# Side-chain swaps in a minibinder against RecX

A tryptophan is the only aromatic residue in this site on the regulatory protein RecX from Neisseriaceae. It borders a small hydrophobic patch on a helix, with arginines and the N-terminal loop nearby.

Target sequence: MKQKISLRTRAITILARQEISRAELARKLRSHADEADDLEALLDELEQRHWQSDARYAETYINSKSRMHGNLRLQQSLKQKGVDAELIADYLPNKDEQISNAVAVLQKKYRKPPADLKEKHKYMHFLAYRGFSMDIIHAAIEQAWADTPLPDEDEYWQ

Starting minibinder, 63 residues: MSMLDILETGNLDEMFDNDAEALDALFRAVIGEGDDSPAARLRARIVKTVLEEAREEHARENA

Co-folded model of the target and the binder:
């Protein structure tokens, strides 16, 4: 006898392919739920069994993306997926890791130190677009070409 | 396109007559992928557990 495929089976099909946040799993399942279904109870069961985990999703996402994106973008993306801010903070790279990642990304894009203030601002905007904060951007530009004087934005005096 | 891609994007109601049939196909697809990463091992364990539960329930109903 042919039966309607259950919401639980659909959820398992999704979980077999990917780590996914609770909120995103709920969104994918909502169109298949009818009045007899209890979507929240299903999601609670899947989380309780550790088959779905926002923590594991956040860790996987950050480990995959943090070498190429700054913490501002990582946080924005995960919050948009419904991950709790405290969980996100647990997996974010620390300051030294962020600077190291920003230097690597910068040097992959640009082979030479910035020649003038206009080019320095171009490099800063590139890192800002990737979601690095200004303190990380400043440190990364200084470290990338530590042996070369950089254009000074406050170059005036006296 | 992999069998997992087909199962995720396909119309499960048209493809299968019941949950157990769909879960069996999913389990075979996961095992056949050949991926031995920690994530893949977790996924295989999940599908195997759900399939075993469905088979046990089906057997009790037919006893």

All structures and binding effects here are predictions, and they may be mistaken. Each mutant is compared with the reference, the best design so far, and its swaps carry forward only if it replaces that reference. Swaps are always in the binder.

## D19->P and T49->I

With D19->P and T49->I, the mutant ranks far below the start. In helix 2, D19 hydrogen-bonds to target S6 and T9, while T49 in helix 3 rests against target W51. Proline cannot make those bonds, a plausible cause, though either swap could be responsible.

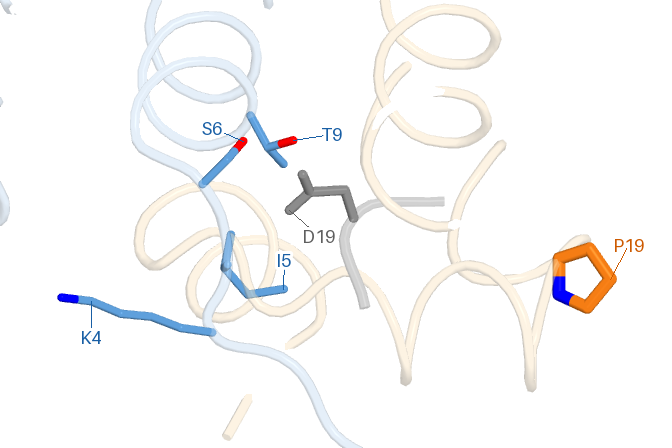
D19->P on the earlier pose near target S6 and T9, with the old side chain gray, the new one orange and target residues blue. Here and below, any dashes link polar atoms that lie close in one sampled model; the text follows the consensus of the predictions, so the two can differ.

## D19->L and R43->D

Pairing D19->L with R43->D gives a much poorer predicted binder. Leucine lacks the aspartate's hydrogen-bonding group. R43, in helix 3, bonds to the backbone of target A16 and lies along target R17, a reach aspartate probably cannot match.

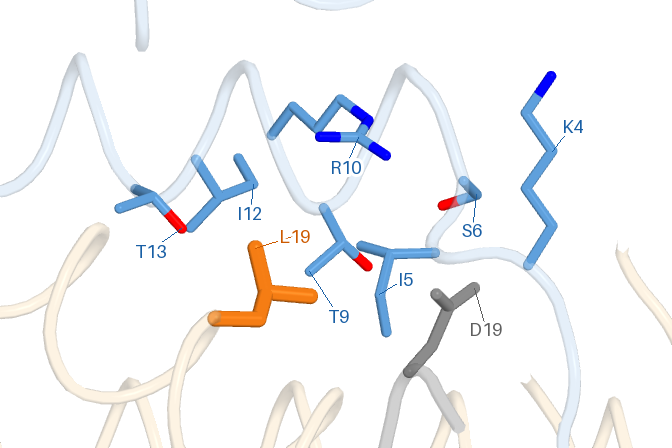
D19->L on the earlier pose, near target S6, T9 and T13.

## D5->N and V47->L

The mutant carrying D5->N and V47->L ranks far lower. Asparagine removes the charge with which D5, in helix 1, pairs with target R17. V47 in helix 3 only grazes target I12 and A16, and leucine may crowd them.

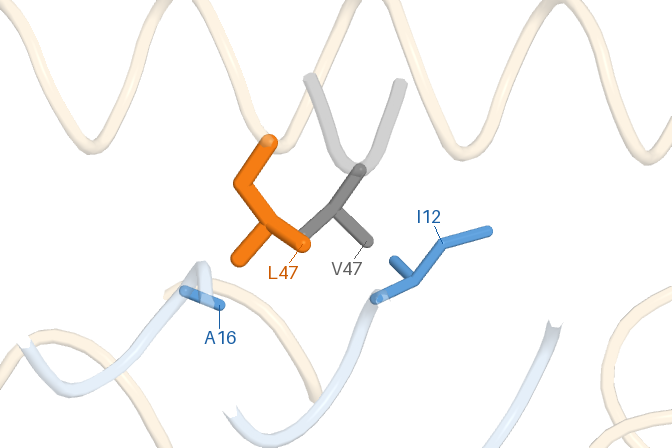
V47->L beside target I12 and A16.

## D17->Y and N18->F

D17->Y and N18->F send the ranking sharply down. In this binder loop, D17 bonds backbone to backbone with target Q3, and N18 leans on the same residue. Aromatic rings may disfavor the loop's shape, but the mutant has no reliable placement to inspect.

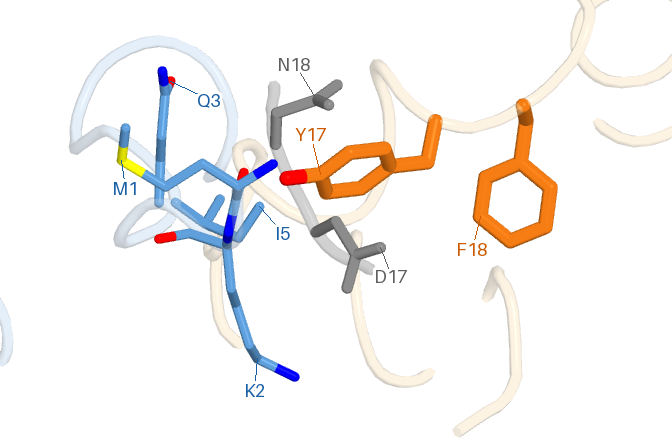
D17->Y and N18->F on the earlier pose, near target K2, Q3 and I5.

## D13->E and D17->F

Predicted binding is much poorer with D13->E and D17->F. Loop residue D13 hydrogen-bonds to target K2 and I5 and forms a salt bridge with target R10. Glutamate keeps the charge but may overreach, or phenylalanine may disturb the backbone pairing with target Q3.

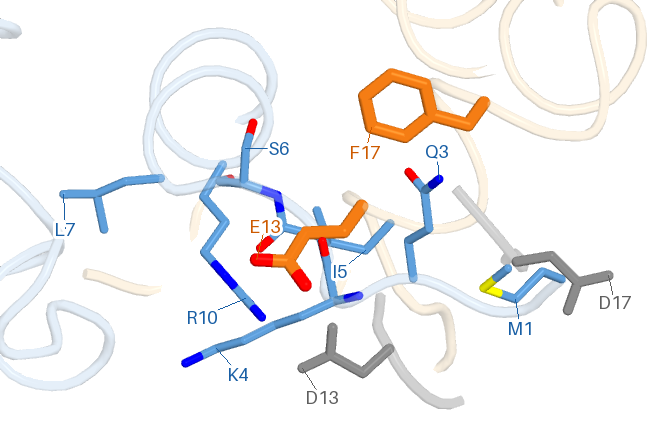
D13->E and D17->F on the earlier pose, near target Q3, I5 and R10.

## D17->Y and D19->L

Combining D17->Y and D19->L puts the mutant far below the reference. Leucine gives up the side-chain bonds to target S6 and T9, and tyrosine adds bulk beside target Q3. Neither swap has appeared alone, so their shares are unknown.

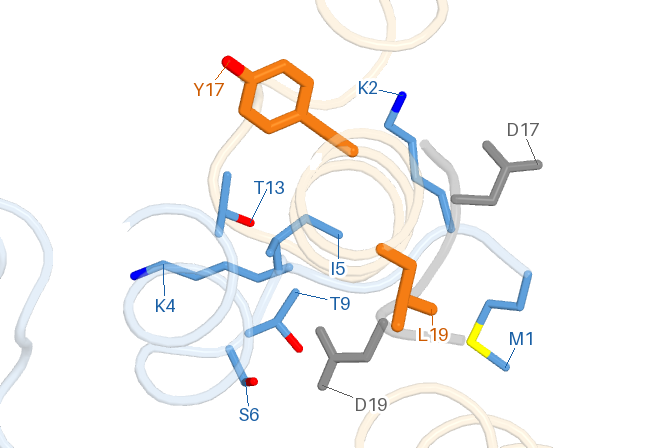
D17->Y and D19->L on the earlier pose, near target K2, S6 and T9.

## E53->G

E53->G alone makes a far poorer predicted binder. From helix 3, E53 forms salt bridges with target R8 and R49. Glycine erases that pairing and tends to loosen helices, and both effects may contribute.

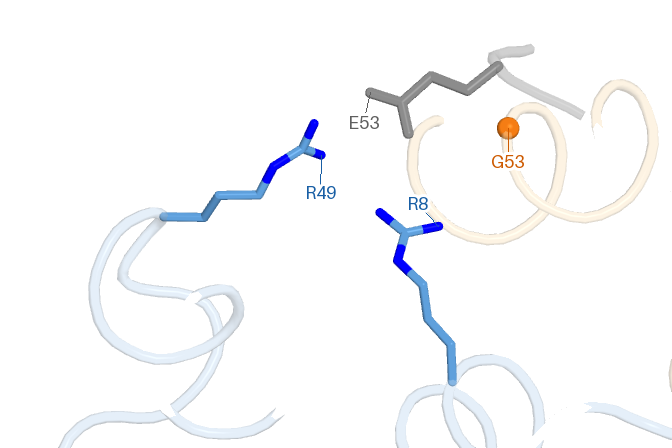
E53->G on the earlier pose, near target R8 and R49.

## D17->T and A22->S

With D17->T and A22->S, the design ranks much lower. Branched threonine may strain the loop where it meets target Q3. A22 only brushes target I5 and T9, though serine could make helix 2 less stable.

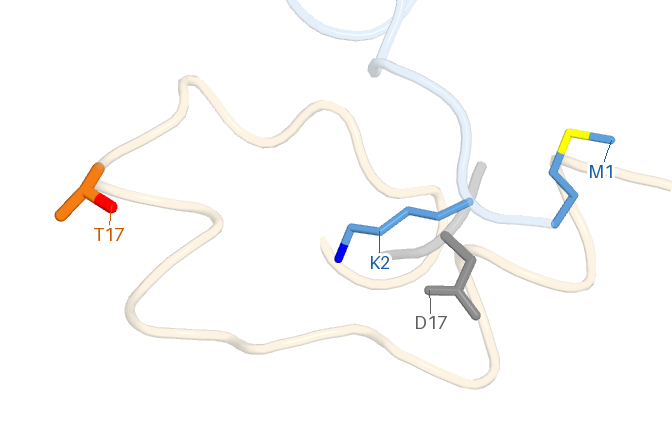
D17->T on the earlier pose, near target M1 and K2.

## D5->E and L7->S

D5->E with L7->S ranks higher and becomes the reference. In helix 1, S7 settles against target T13, which leucine hardly reached, while E5 loses the salt bridge to target R17. Binder M3 now meets target A16, binder E8 loses its bond to target Q18, and contacts with the target's N-terminal loop rearrange. This mix of gains and losses singles out neither swap.

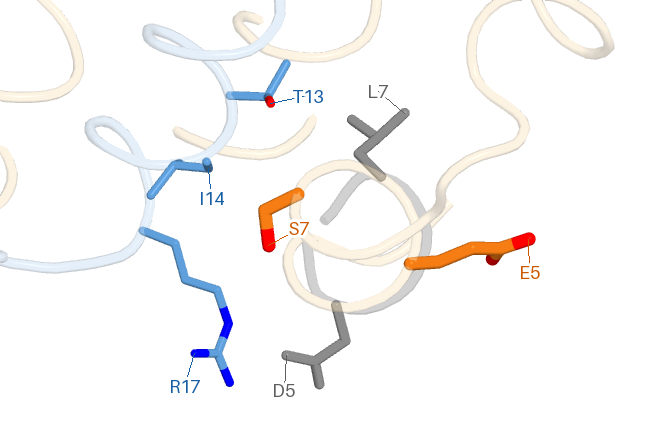
L7->S and D5->E near target T13, I14 and R17, with the old binder laid onto the new pose.

## V50->Y

V50->Y leaves the ranking about level, so valine stays. Tyrosine keeps this helix 3 position against target I12 and W51 and also reaches target R8 and T9. There appears to be room for a ring, but touching more surface brings no clear predicted benefit.

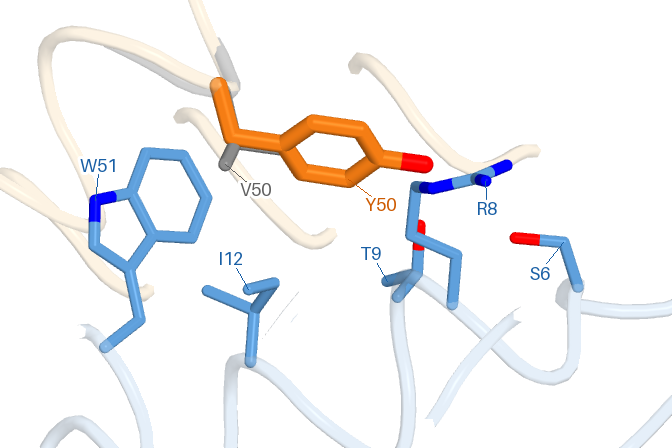
V50->Y among target R8, T9, I12 and W51.

## L4->M and I46->V

L4->M and I46->V yield a much poorer predicted binder. L4 in helix 1 only skims target R17, whereas I46 in helix 3 sits against target I12 and W51. Shortening I46 may leave a gap in that patch, although methionine cannot be ruled out.

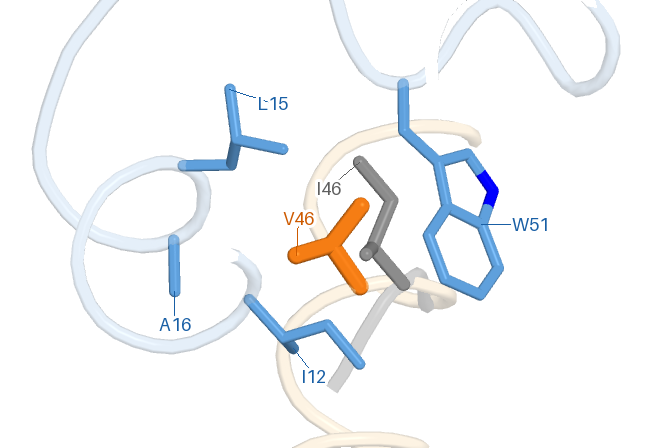
I46->V beside target I12, L15, A16 and W51.

## R43->V

On its own, R43->V ranks far lower. Valine has no side-chain donor for the backbone of target A16 and little length to lay along target R17. Aspartate shares those limits, which suggests the position needs arginine's reach and hydrogen bonding.

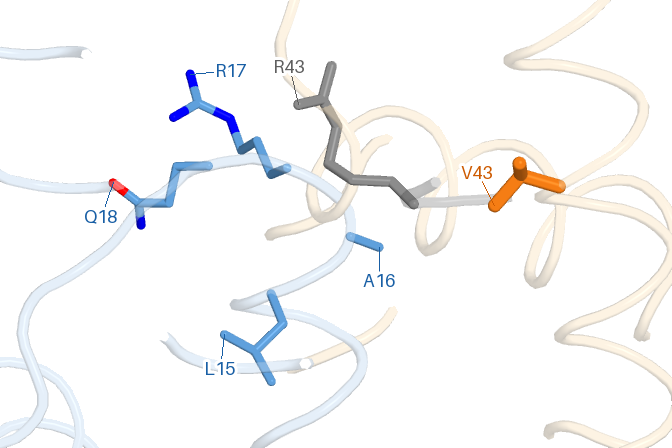
R43->V on the earlier pose, near target A16 and R17.

## S7->L and E52->D

S7->L and E52->D give a better predicted binder, and both carry forward. The restored leucine has little contact with target T13, but helix 1 engages differently: L4 and E5 lie against target R17, E8 meets target I14, and M3 leaves target A16. Binder position 52 has no lasting target contact before or after. Either swap may help, and serine is evidently not required to outrank the start.

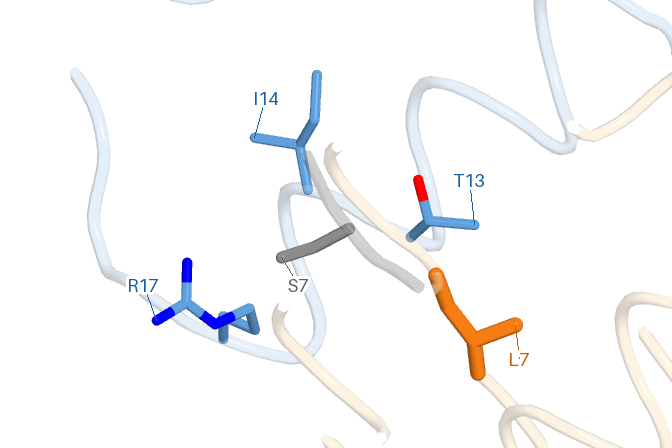
S7->L beside target T13, I14 and R17.

## D17->L and I46->T

The ranking falls steeply with D17->L and I46->T. In this reference, D17 has a salt bridge to target K2 as well as its backbone bond to target Q3. Leucine removes the charge, and threonine brings a hydroxyl to the nonpolar surface of target I12 and W51. Either could be costly.

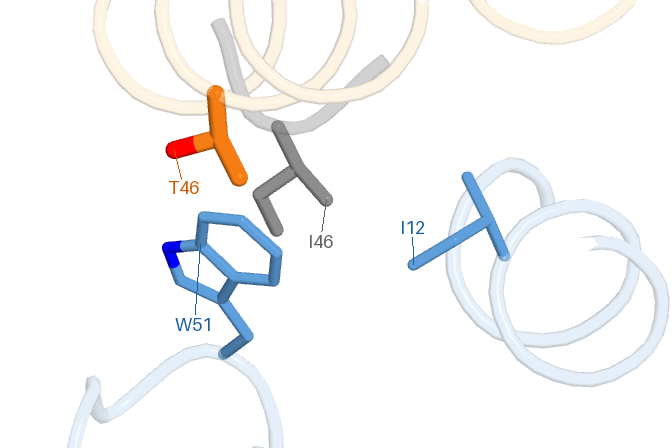
I46->T on the earlier pose, near target I12 and W51.

## V50->A

V50->A ranks higher, making this mutant the reference. Alanine still touches target I12 and W51 but no longer target R8, and binder D17 loses its salt bridge to target K2. The contacts do not explain the gain. Alanine favors helices more than valine or tyrosine does, which would fit all three results.

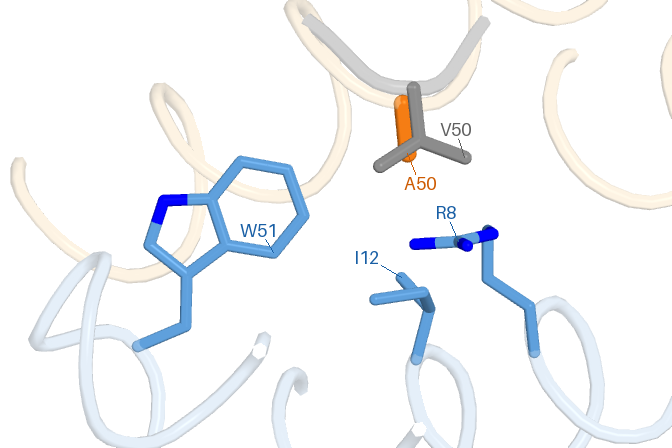
V50->A beside target R8, I12 and W51.

## D19->E and A50->V

D19->E together with A50->V makes a poorer predicted binder. Glutamate retains the hydrogen bonds to target S6 and T9, and valine still meets target I12 and W51, but binder L23 slips off target I12. Undoing the alanine swap may account for the drop, so the effect of glutamate remains open.

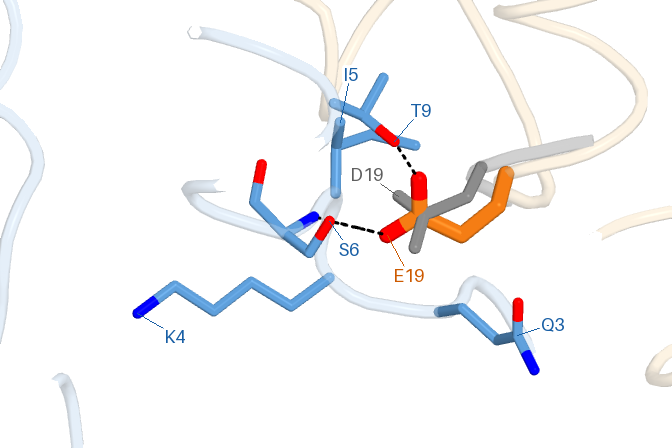
D19->E beside target I5, S6 and T9.

## E5->Q and N18->M

The E5->Q and N18->M mutant ranks far lower. Glutamine removes a negative charge beside target R17, as asparagine did earlier, while methionine replaces a small polar loop residue against target Q3. Lost attraction and an altered loop are both possible causes.

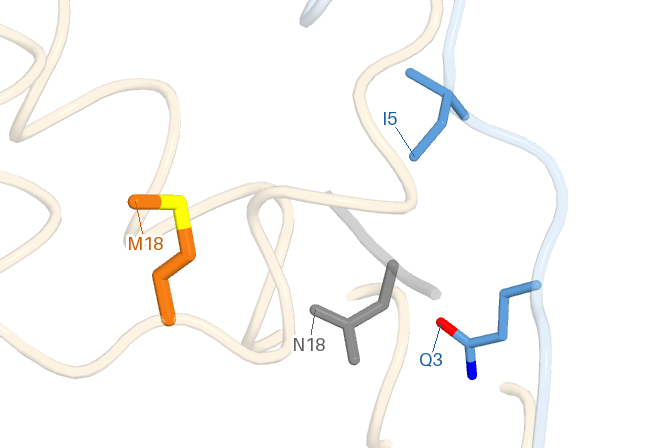
N18->M on the earlier pose, near target Q3 and I5.

## I46->D

I46->D produces a far poorer predicted binder. A carboxylate replaces the hydrocarbon against target I12 and W51, where shedding its water would probably be expensive. Along with the valine and threonine mutants, this points to a need for nonpolar bulk.

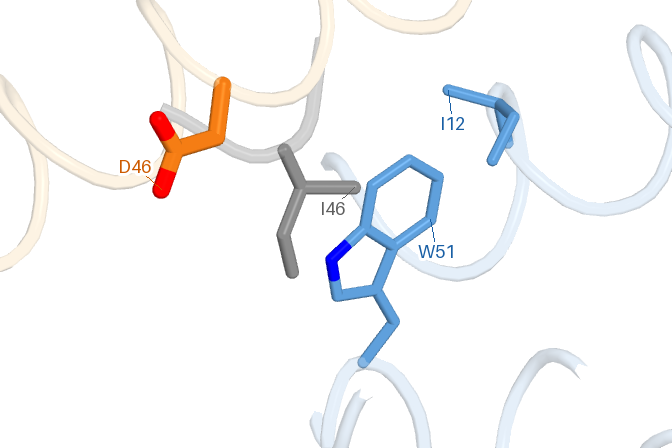
I46->D on the earlier pose, near target I12 and W51.

## E8->R and L12->A

With E8->R and L12->A, the mutant ranks lower. E8 forms salt bridges with target R17 and K28 and a hydrogen bond with target Q18, whereas arginine puts a like charge near target R17. In the binder loop, alanine keeps the contact of L12 with target I5 but loses target R10. Repulsion and thinner packing may both contribute.

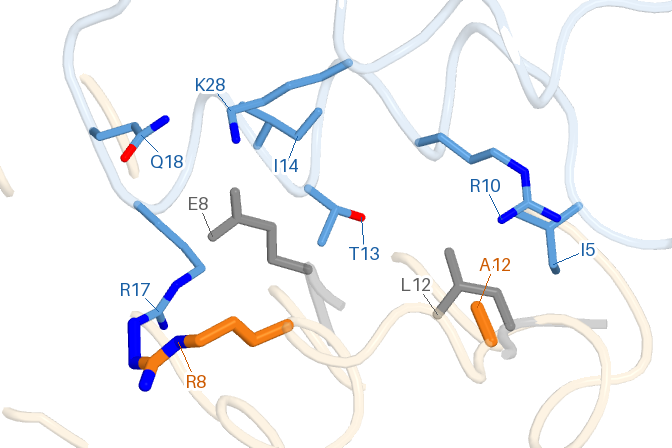
E8->R and L12->A near target I5, R10, R17, Q18 and K28.

## The design with D5->E, V50->A and E52->D

The best design is the reference established by V50->A, which also carries D5->E and E52->D. It ranks far above the start, and its interface is predicted with confidence.

Final sequence: MSMLEILETGNLDEMFDNDAEALDALFRAVIGEGDDSPAARLRARIVKTALDEAREEHARENA

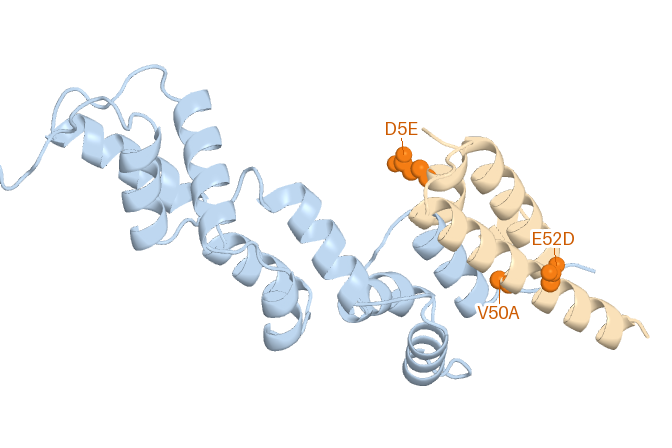
The final complex, with the target pale blue, the binder pale orange and the side chains that differ from the start as orange spheres.

The predictions favor a binder that covers target I12, A16 and W51 with nonpolar side chains, here L23, L26, I46, V47 and A50. Single swaps support isoleucine over aspartate at binder position 46 and alanine over valine at 50, where aromatic bulk adds no clear benefit. They also support a long hydrogen-bond donor, R43, reaching the backbone of target A16, and an acid, E53, facing target R49.

Paired swaps suggest, less firmly, acids at binder positions 5 and 8 near target R17, leucine at 12, and a hydrogen-bond acceptor at 19 for target S6 and T9. Binder D13, D17 and N18 seem best kept as they are along the target's N-terminal loop. The predictions disfavor shrinking I46 or making it polar, shortening R43, stripping the interface acids, loading the binder loop with large hydrophobic groups, and adding positive charge at position 8.